# Nanobody swaps against a RelE/ParE family toxin

The target is a bacterial RelE/ParE family toxin from a type II toxin-antitoxin system.

Target sequence: MPKADPNQRPTAAKHKARRRSYRIELKPSAERDLAGLERRDLLRVARKIDGLADDPRPAGAEKLSGEDDLWRIRAGDFRIIYTIRDDVLLVLVVRVGHRREVYRKR

Starting nanobody, numbered sequentially rather than by an antibody scheme: QVQLQESGGGLVQPGGSLRLSCAASGFRVEFRDMYWVRQAPEKGLEWVSTIKPFLGDQYYKDSVKGRFTVSRDNAKNTLYLQMNSLKPEDAAQYYCATERYVGGRWYDYRGQGTQVTVSS

A model of the two together, with the target as the first chain:
């Protein structure tokens, strides 16, 4: 069932559309990370993730060195690790975790 | 394995109400865009409503706005569409749907649908 991204249809605001909405996808690892968060932390992280759809490189986002073009952004004491695929308008969230354990947390 | 199963359709009089359900497995409805789409005879698929992941912002096709409400129960992993003030033009097979990015491609998932019929 191919369809246009419904996220781009409901525009009640009359802003000049300067941005392209990205679709957000979570790797299974990120889904598990999110499922393990307390509700308060989940909401904080969710706000940051949702914002990436409108701006995948917001202020405070940091491109990580190394291969794979990983990015990191903060949500309180948590870090969100993601990649950006501009060619298909995709943000792929790889991991979410406490700032000291983001690469090891399951 | 991603699976979606719609239910709750039926025959209703104009002005009546129905509540559709969509039981999901293999993923969490809370973490993805979820859609309701519909298809009437000899028409293509028509977007009806979206609920966004996490905070759950809701979006509606103009012709159903104010009459339909999309929601979800994260504990039951179930999506709902409350349809009020039904009109003959709402009669259709209704599907819940989502998309997943797997192996470099987007895949569409939907169930077999549930039929909504509005008596003339």
């Amino acid at each position: 069932m191919p369809k246009a991204d419904p996220n781009q249809r409901p525009t009640a605001a009359k802003h000049k559309a300067r941005r392209r909405s990205y679709r957000i996808e979570l790797k299974p690892s990120a889904e598990r990370d999110l499922a393990g968060l307390e509700r308060r932390d989940l909401l904080r992280v969710a706000r940051k993730i949702d914002g990436l759809a409108d701006d995948p490189r917001p202020a405070g986002a940091e491109k990580l060195s190394g291969e794979d073009d990983l990015w990191r952004i903060r949500a309180g004491d948590f870090r969100i690790i993601y990649t950006i695929r501009d060619d298909v308008l995709l943000v792929l969230v790889v991991r979410v975790g406490h700032r000291r354990e983001v690469y090891r947390k399951r | 394995q991603v699976q979606l199963q719609e239910s709750g359709g039926g025959l209703v009089q104009p002005g009546g109400s129905l509540r559709l359900s969509c039981a999901a497995s293999g993923f969490r409805v809370e973490f993805r865009d979820m859609y309701w789409v519909r298809q009437a005879p000899e028409k293509g698929l028509e977007w009806v409503s979206t609920i966004k992941p996490f905070l759950g912002d809701q979006y509606y096709k103009d012709s159903v706005k104010g009459r339909f409400t999309v929601s979800r129960d994260n504990a039951k992993n179930t999506l709902y569409l409350q349809m009020n003030s039904l009109k003959p033009e709402d009669a259709a097979q209704y599907y819940c749907a989502t998309e997943r990015y797997v192996g470099g491609r987007w895949y569409d998932y939907r169930g077999q649908g549930t039929q909504v019929t509005v008596s003339s």

All structures and all effects of sequence changes described here are computed predictions, not measurements.

## 1. E99I

Swapping E99I in the binder's CDR3 is predicted to be harmless, with no real gain. E99 forms a salt bridge with target R23, whereas isoleucine only grazes target R23 and E25. The binder shifts so that its D33 pairs with target R23 and its F54 meets target L26, which may offset the loss. The starting design remains the parent sequence, the running best on which each candidate is built.

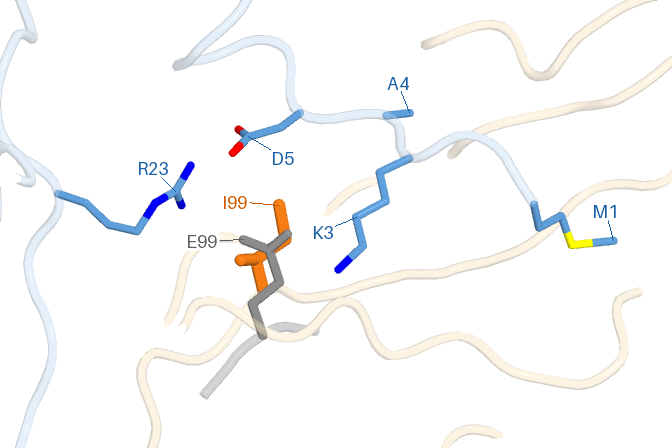
E99I, with the old side chain in gray, the new one in orange, and target M1, K3, A4, D5 and R23 in blue. In every panel, a dashed line is a polar contact in that particular model; only those that persist from model to model count as bonds in the text.

## 2. K52R

Predicted affinity holds about steady with K52R in CDR2. Lysine only brushes target D50, while arginine forms a salt bridge with it in a shifted pose. It also lies near the positive target R20, so attraction and repulsion may cancel. The swap is not kept.

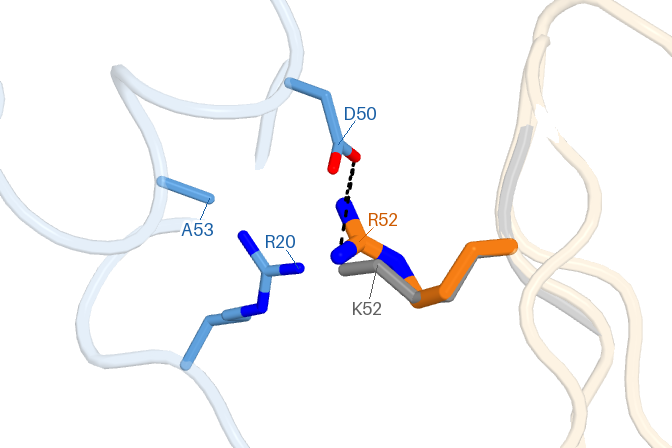
K52R beside target R20, D50 and A53, with the old binder laid onto the new pose.

## 3. F54Q and W106Y

Together, F54Q in CDR2 and W106Y in CDR3 are predicted to be very harmful. In the parent sequence, F54 rests against target L34 and A46, both in helices, and W106 lies on target R23 and L90, both in strands. The candidate cannot be placed reliably, so its contacts are unknown. A polar amide on a hydrophobic patch and a smaller ring on the strands are both plausible causes. Neither swap is kept.

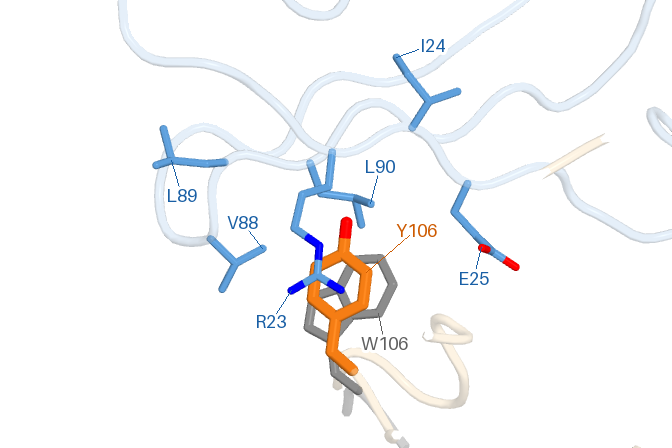
W106Y laid onto the earlier pose, near target R23, E25, V88 and L90.

## 4. Y59V

The CDR2 swap Y59V is computed to be neutral. Although the pose moves, neither tyrosine nor valine holds a consistent contact with the target, which probably explains the indifference. The parent sequence stays.

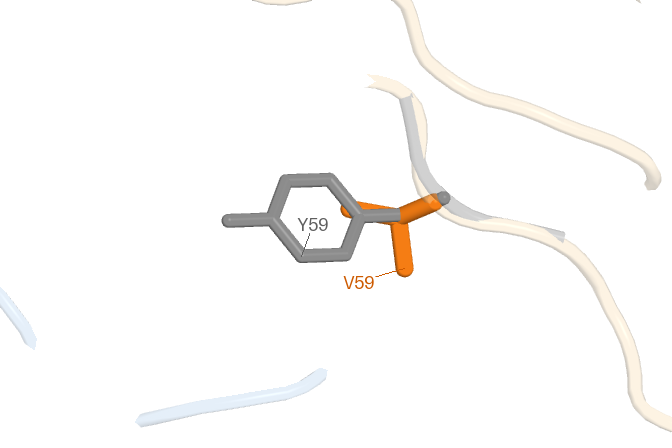
Y59V, with the old binder laid onto the new pose and no target residue close enough to draw.

## 5. K52R and E99I

Combining K52R and E99I leaves predicted binding about where it was. Binder R52 again pairs with target D50 while sitting near target R20. Position 99 trades its salt bridge for nonpolar contact with target P10 and R23. In the shifted pose, binder Y35 meets target A13, and binder V37 and W47 meet target A12. These added contacts bring no net benefit, and the pair is set aside.

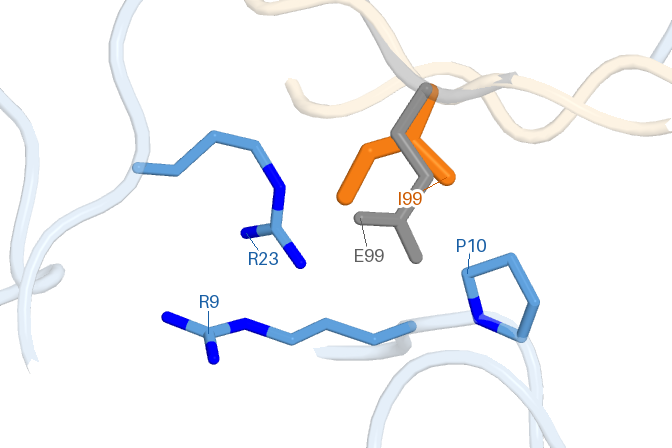
E99I near target R9, P10 and R23, with the old binder laid onto the new pose.

## 6. F31M

In CDR1, F31M is predicted to be harmless but no better. The phenylalanine lies against target L26, E31, L34 and A35, and methionine keeps all but L34. As the binder moves, its K52 pairs with target D50, its F54 reaches target L42 and its L55 reaches target R47. A flexible hydrophobic chain seems an adequate substitute, perhaps helped by those gains. The parent sequence keeps F31.

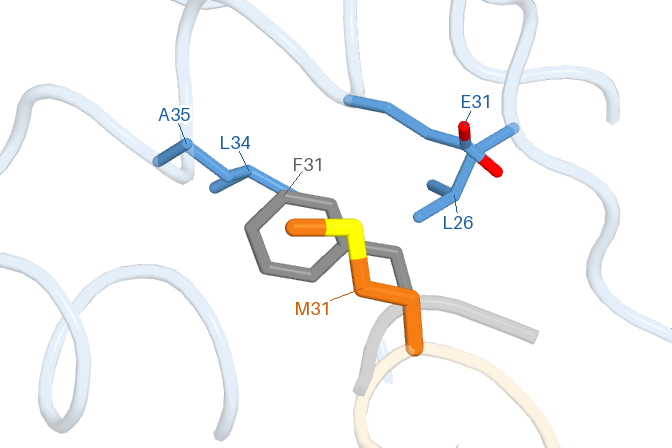
F31M among target L26, E31, L34 and A35.

## 7. R32D and D108K

Predicted affinity falls when R32D in CDR1 is paired with D108K in CDR3. Binder R32 forms salt bridges with target E25 and E31, while D108 has no stable contact. The candidate's placement is uncertain. An aspartate facing those glutamates would be expected to repel them, but the two charge reversals are not tested separately. Both are dropped.

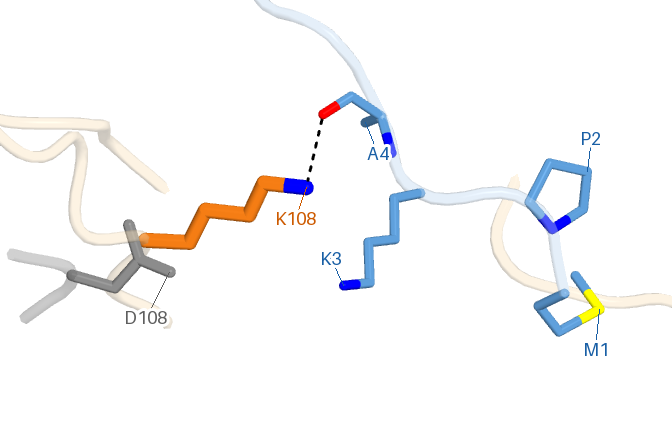
D108K with target M1, P2, K3 and A4.

## 8. R32G and Y35I

The CDR1 pair R32G and Y35I is computed to be strongly unfavorable. No dependable binding mode emerges. Glycine cannot make the arginine's salt bridges to target E25 and E31, and it may loosen the loop. Binder Y35 has no lasting target contact, though it could support the nanobody's own structure. Either swap may contribute, and the parent sequence is unchanged.

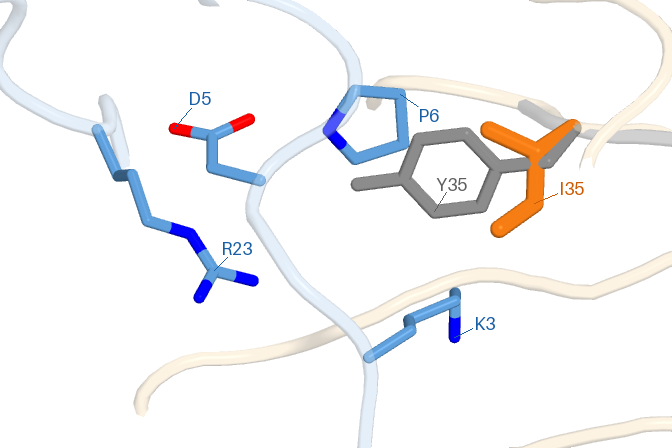
Y35I laid onto the earlier pose, near target K3, D5, P6 and R23.

## 9. E30R and Y101R

E30R in CDR1 with Y101R in CDR3 is predicted to diminish binding sharply. Binder E30 has no regular partner, but Y101 lies against target E25 and L90 and hydrogen-bonds to target R85. The new pose is too uncertain to read. Arginine at 101 would remove an aromatic surface and bring positive charge near target R85, although E30R may share the blame. Neither is carried forward.

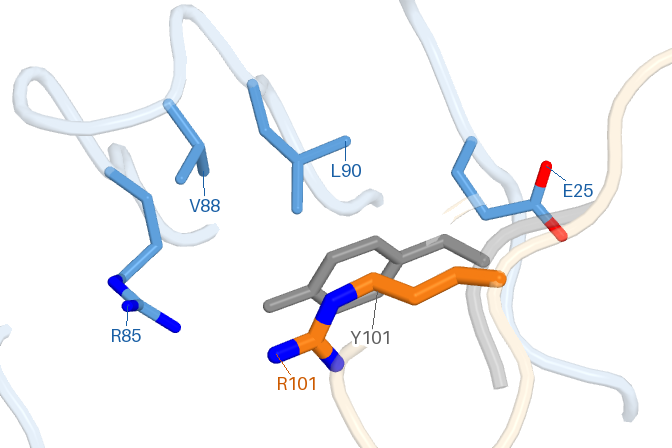
Y101R laid onto the earlier pose, near target E25, R85, V88 and L90.

## 10. P53L

Predicted affinity rises greatly with P53L in CDR2. Proline makes no consistent contact, whereas leucine reaches target I24 on a strand. The pose adjusts, bringing binder F54 onto target L26 and binder L55 onto target R47. The gain plausibly comes from the new hydrophobic contact and from a loop that settles differently without proline's backbone constraint. This candidate becomes the parent sequence.

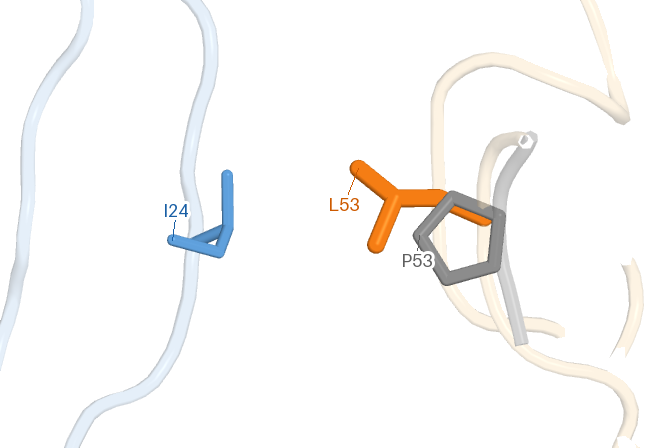
P53L beside target I24, with the old binder laid onto the new pose.

## 11. Y109K

On the new parent sequence, Y109K in CDR3 is predicted to be harmful. Neither residue engages the target steadily, so direct contacts do not explain the result. The pose shifts, separating binder L55 from target R47 and binder Y101 from target E25. The tyrosine may help hold CDR3 in shape, and it is retained.

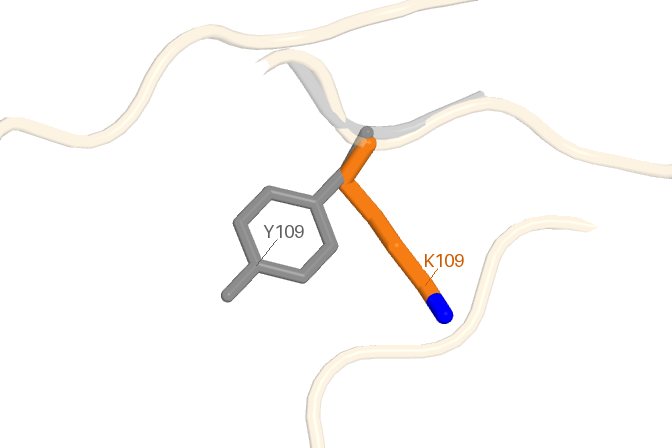
Y109K, with the old binder laid onto the new pose and no target residue near enough to show.

## 12. R32N and K52E

Making R32N in CDR1 and K52E in CDR2 is computed to be highly unfavorable. In the parent sequence, R32 pairs with target E25 and K52 sits near the like-charged target R20. The candidate has no trustworthy pose. Asparagine gives up the salt bridge, and glutamate, though it might suit target R20, could be repelled by target D50. The effects cannot be separated, and both swaps are discarded.

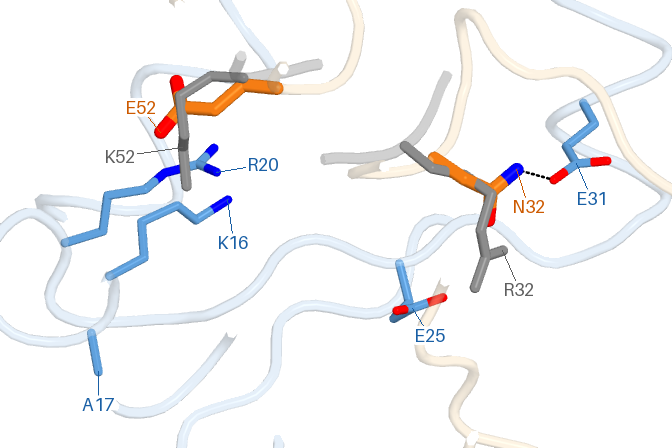
K52E and R32N with target K16, A17, R20, E25 and E31.

## 13. F31Y

Adding a hydroxyl through F31Y is predicted to diminish binding. The ring still meets target L26 and E31 but loses target L34 and A35, suggesting that a polar tip fits this hydrophobic spot poorly. In the shifted pose, binder E99 leans on target R23 and binder W106 hydrogen-bonds to the backbone of target V88, without making up the difference. F31 stays.

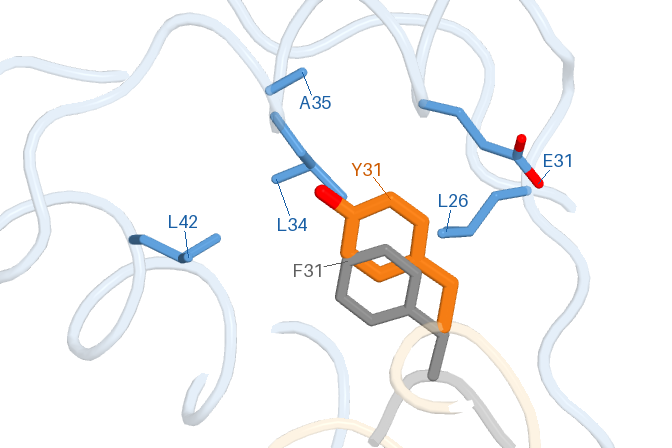
F31Y among target L26, E31, L34, A35 and L42.

## 14. F54L and L55W

The adjacent CDR2 swaps F54L and L55W are computed to be unfavorable. Leucine at 54 keeps target A46 and I49 but no longer reaches target L26 and L34. Tryptophan at 55 extends beyond target R47 to L43, A46 and D50. The binder also moves: its L53 gains target L26, its D57 approaches the like-charged target D50, and its R32 loses the salt bridge to target E25. Broader contact at 55 apparently cannot offset the other changes, though neither swap is isolated. The parent sequence stands.

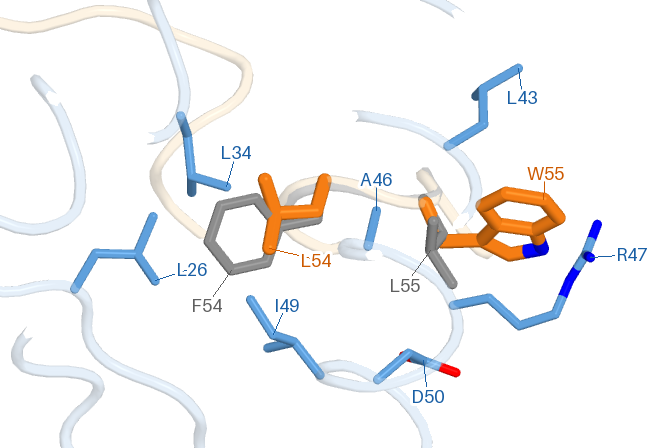
F54L and L55W near target L26, L34, L43, A46, R47, I49 and D50, with the old binder laid onto the new pose.

## 15. F31S

With F31S, predicted affinity falls steeply. Serine touches and hydrogen-bonds to target E31 but abandons target L26, L34 and A35, and binder F54 slips off target I49. Since methionine is tolerated on the earlier parent and tyrosine is harmful, position 31 seems to need both bulk and a nonpolar end. The swap is rejected.

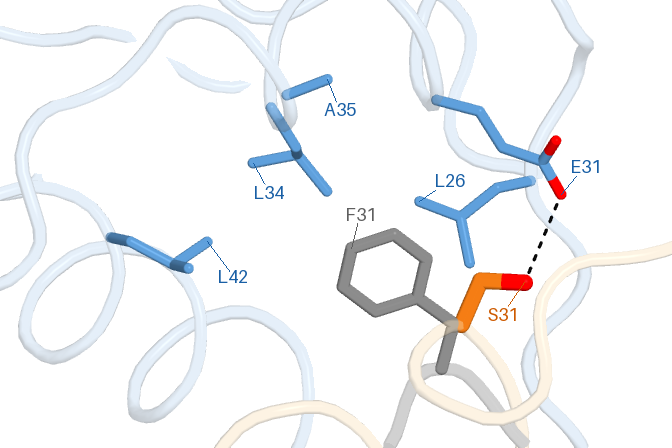
F31S among target L26, E31, L34, A35 and L42.

## 16. E30F and E99I

E30F in CDR1 together with E99I in CDR3 is predicted to boost binding greatly. Where E30 has no stable contact, phenylalanine meets target L42, extending the hydrophobic surface beside binder F31. Position 99 gives up its contact with target K14 and its salt bridge to target R23, which isoleucine only skims. The pose shifts, and binder R32 loses its salt bridge to target E25.

E99I is neutral in candidate 1, which hints that F30 matters more. That comparison lacks P53L, however, and E30F is never tried alone, so the gain belongs to the pair. This candidate becomes the parent sequence.

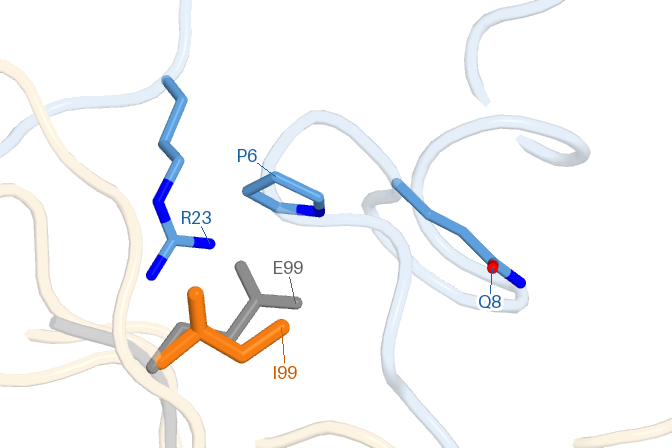
E99I near target P6, Q8 and R23, with the old binder laid onto the new pose.

## The resulting design

Candidate 16 is the best overall. It carries E30F, P53L and E99I, has a confidently modelled interface, and is predicted to bind far better than the starting nanobody.

Final sequence: QVQLQESGGGLVQPGGSLRLSCAASGFRVFFRDMYWVRQAPEKGLEWVSTIKLFLGDQYYKDSVKGRFTVSRDNAKNTLYLQMNSLKPEDAAQYYCATIRYVGGRWYDYRGQGTQVTVSS

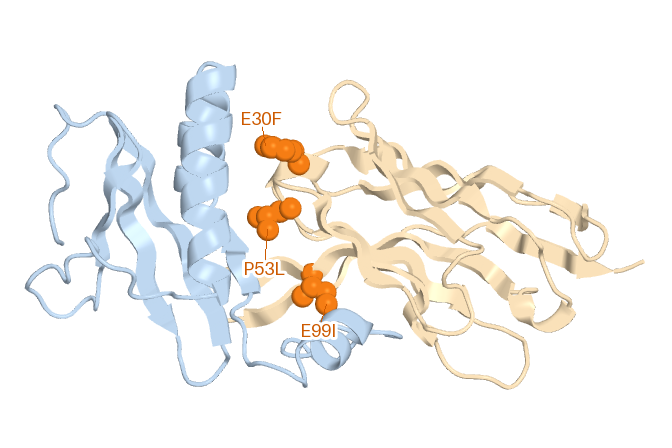
The final complex, with the target in pale blue, the binder in pale orange, and the E30F, P53L and E99I side chains as orange spheres.

## What this target wants from a binder

The predictions favor hydrophobic side chains in CDR1 and CDR2 that cover the target's helices and the neighboring strand. Binder F31 lies on target L26, E31, L34 and A35, and binder F54 on target L26, L34, A46 and I49. Both large predicted gains come with an extension of this patch: binder L53 on target I24, and binder F30 on target L42, the latter alongside E99I. Around it, binder L55 meets target R47 and D50, binder W47 and Y59 meet target H15, and binder Y101 meets target L90.

The models also favor a positive side chain facing target E25 and E31. Binder R32 supplies it at the start. In the final design binder R100 does so, and also hydrogen-bonds to the backbone of target L26. Every candidate replacing R32 has lower predicted affinity, though each carries a second swap. By contrast, the salt bridge from binder E99 to target R23 appears dispensable, and adding one from position 52 to target D50 brings no predicted gain.

The clearest thing to avoid is a small or polar-tipped residue at binder position 31. Paired swaps suggest, less firmly, keeping the aromatic binder residues F54, Y101 and W106. Positions off the interface need care too, since Y109K is predicted to weaken binding without any steady contact of its own.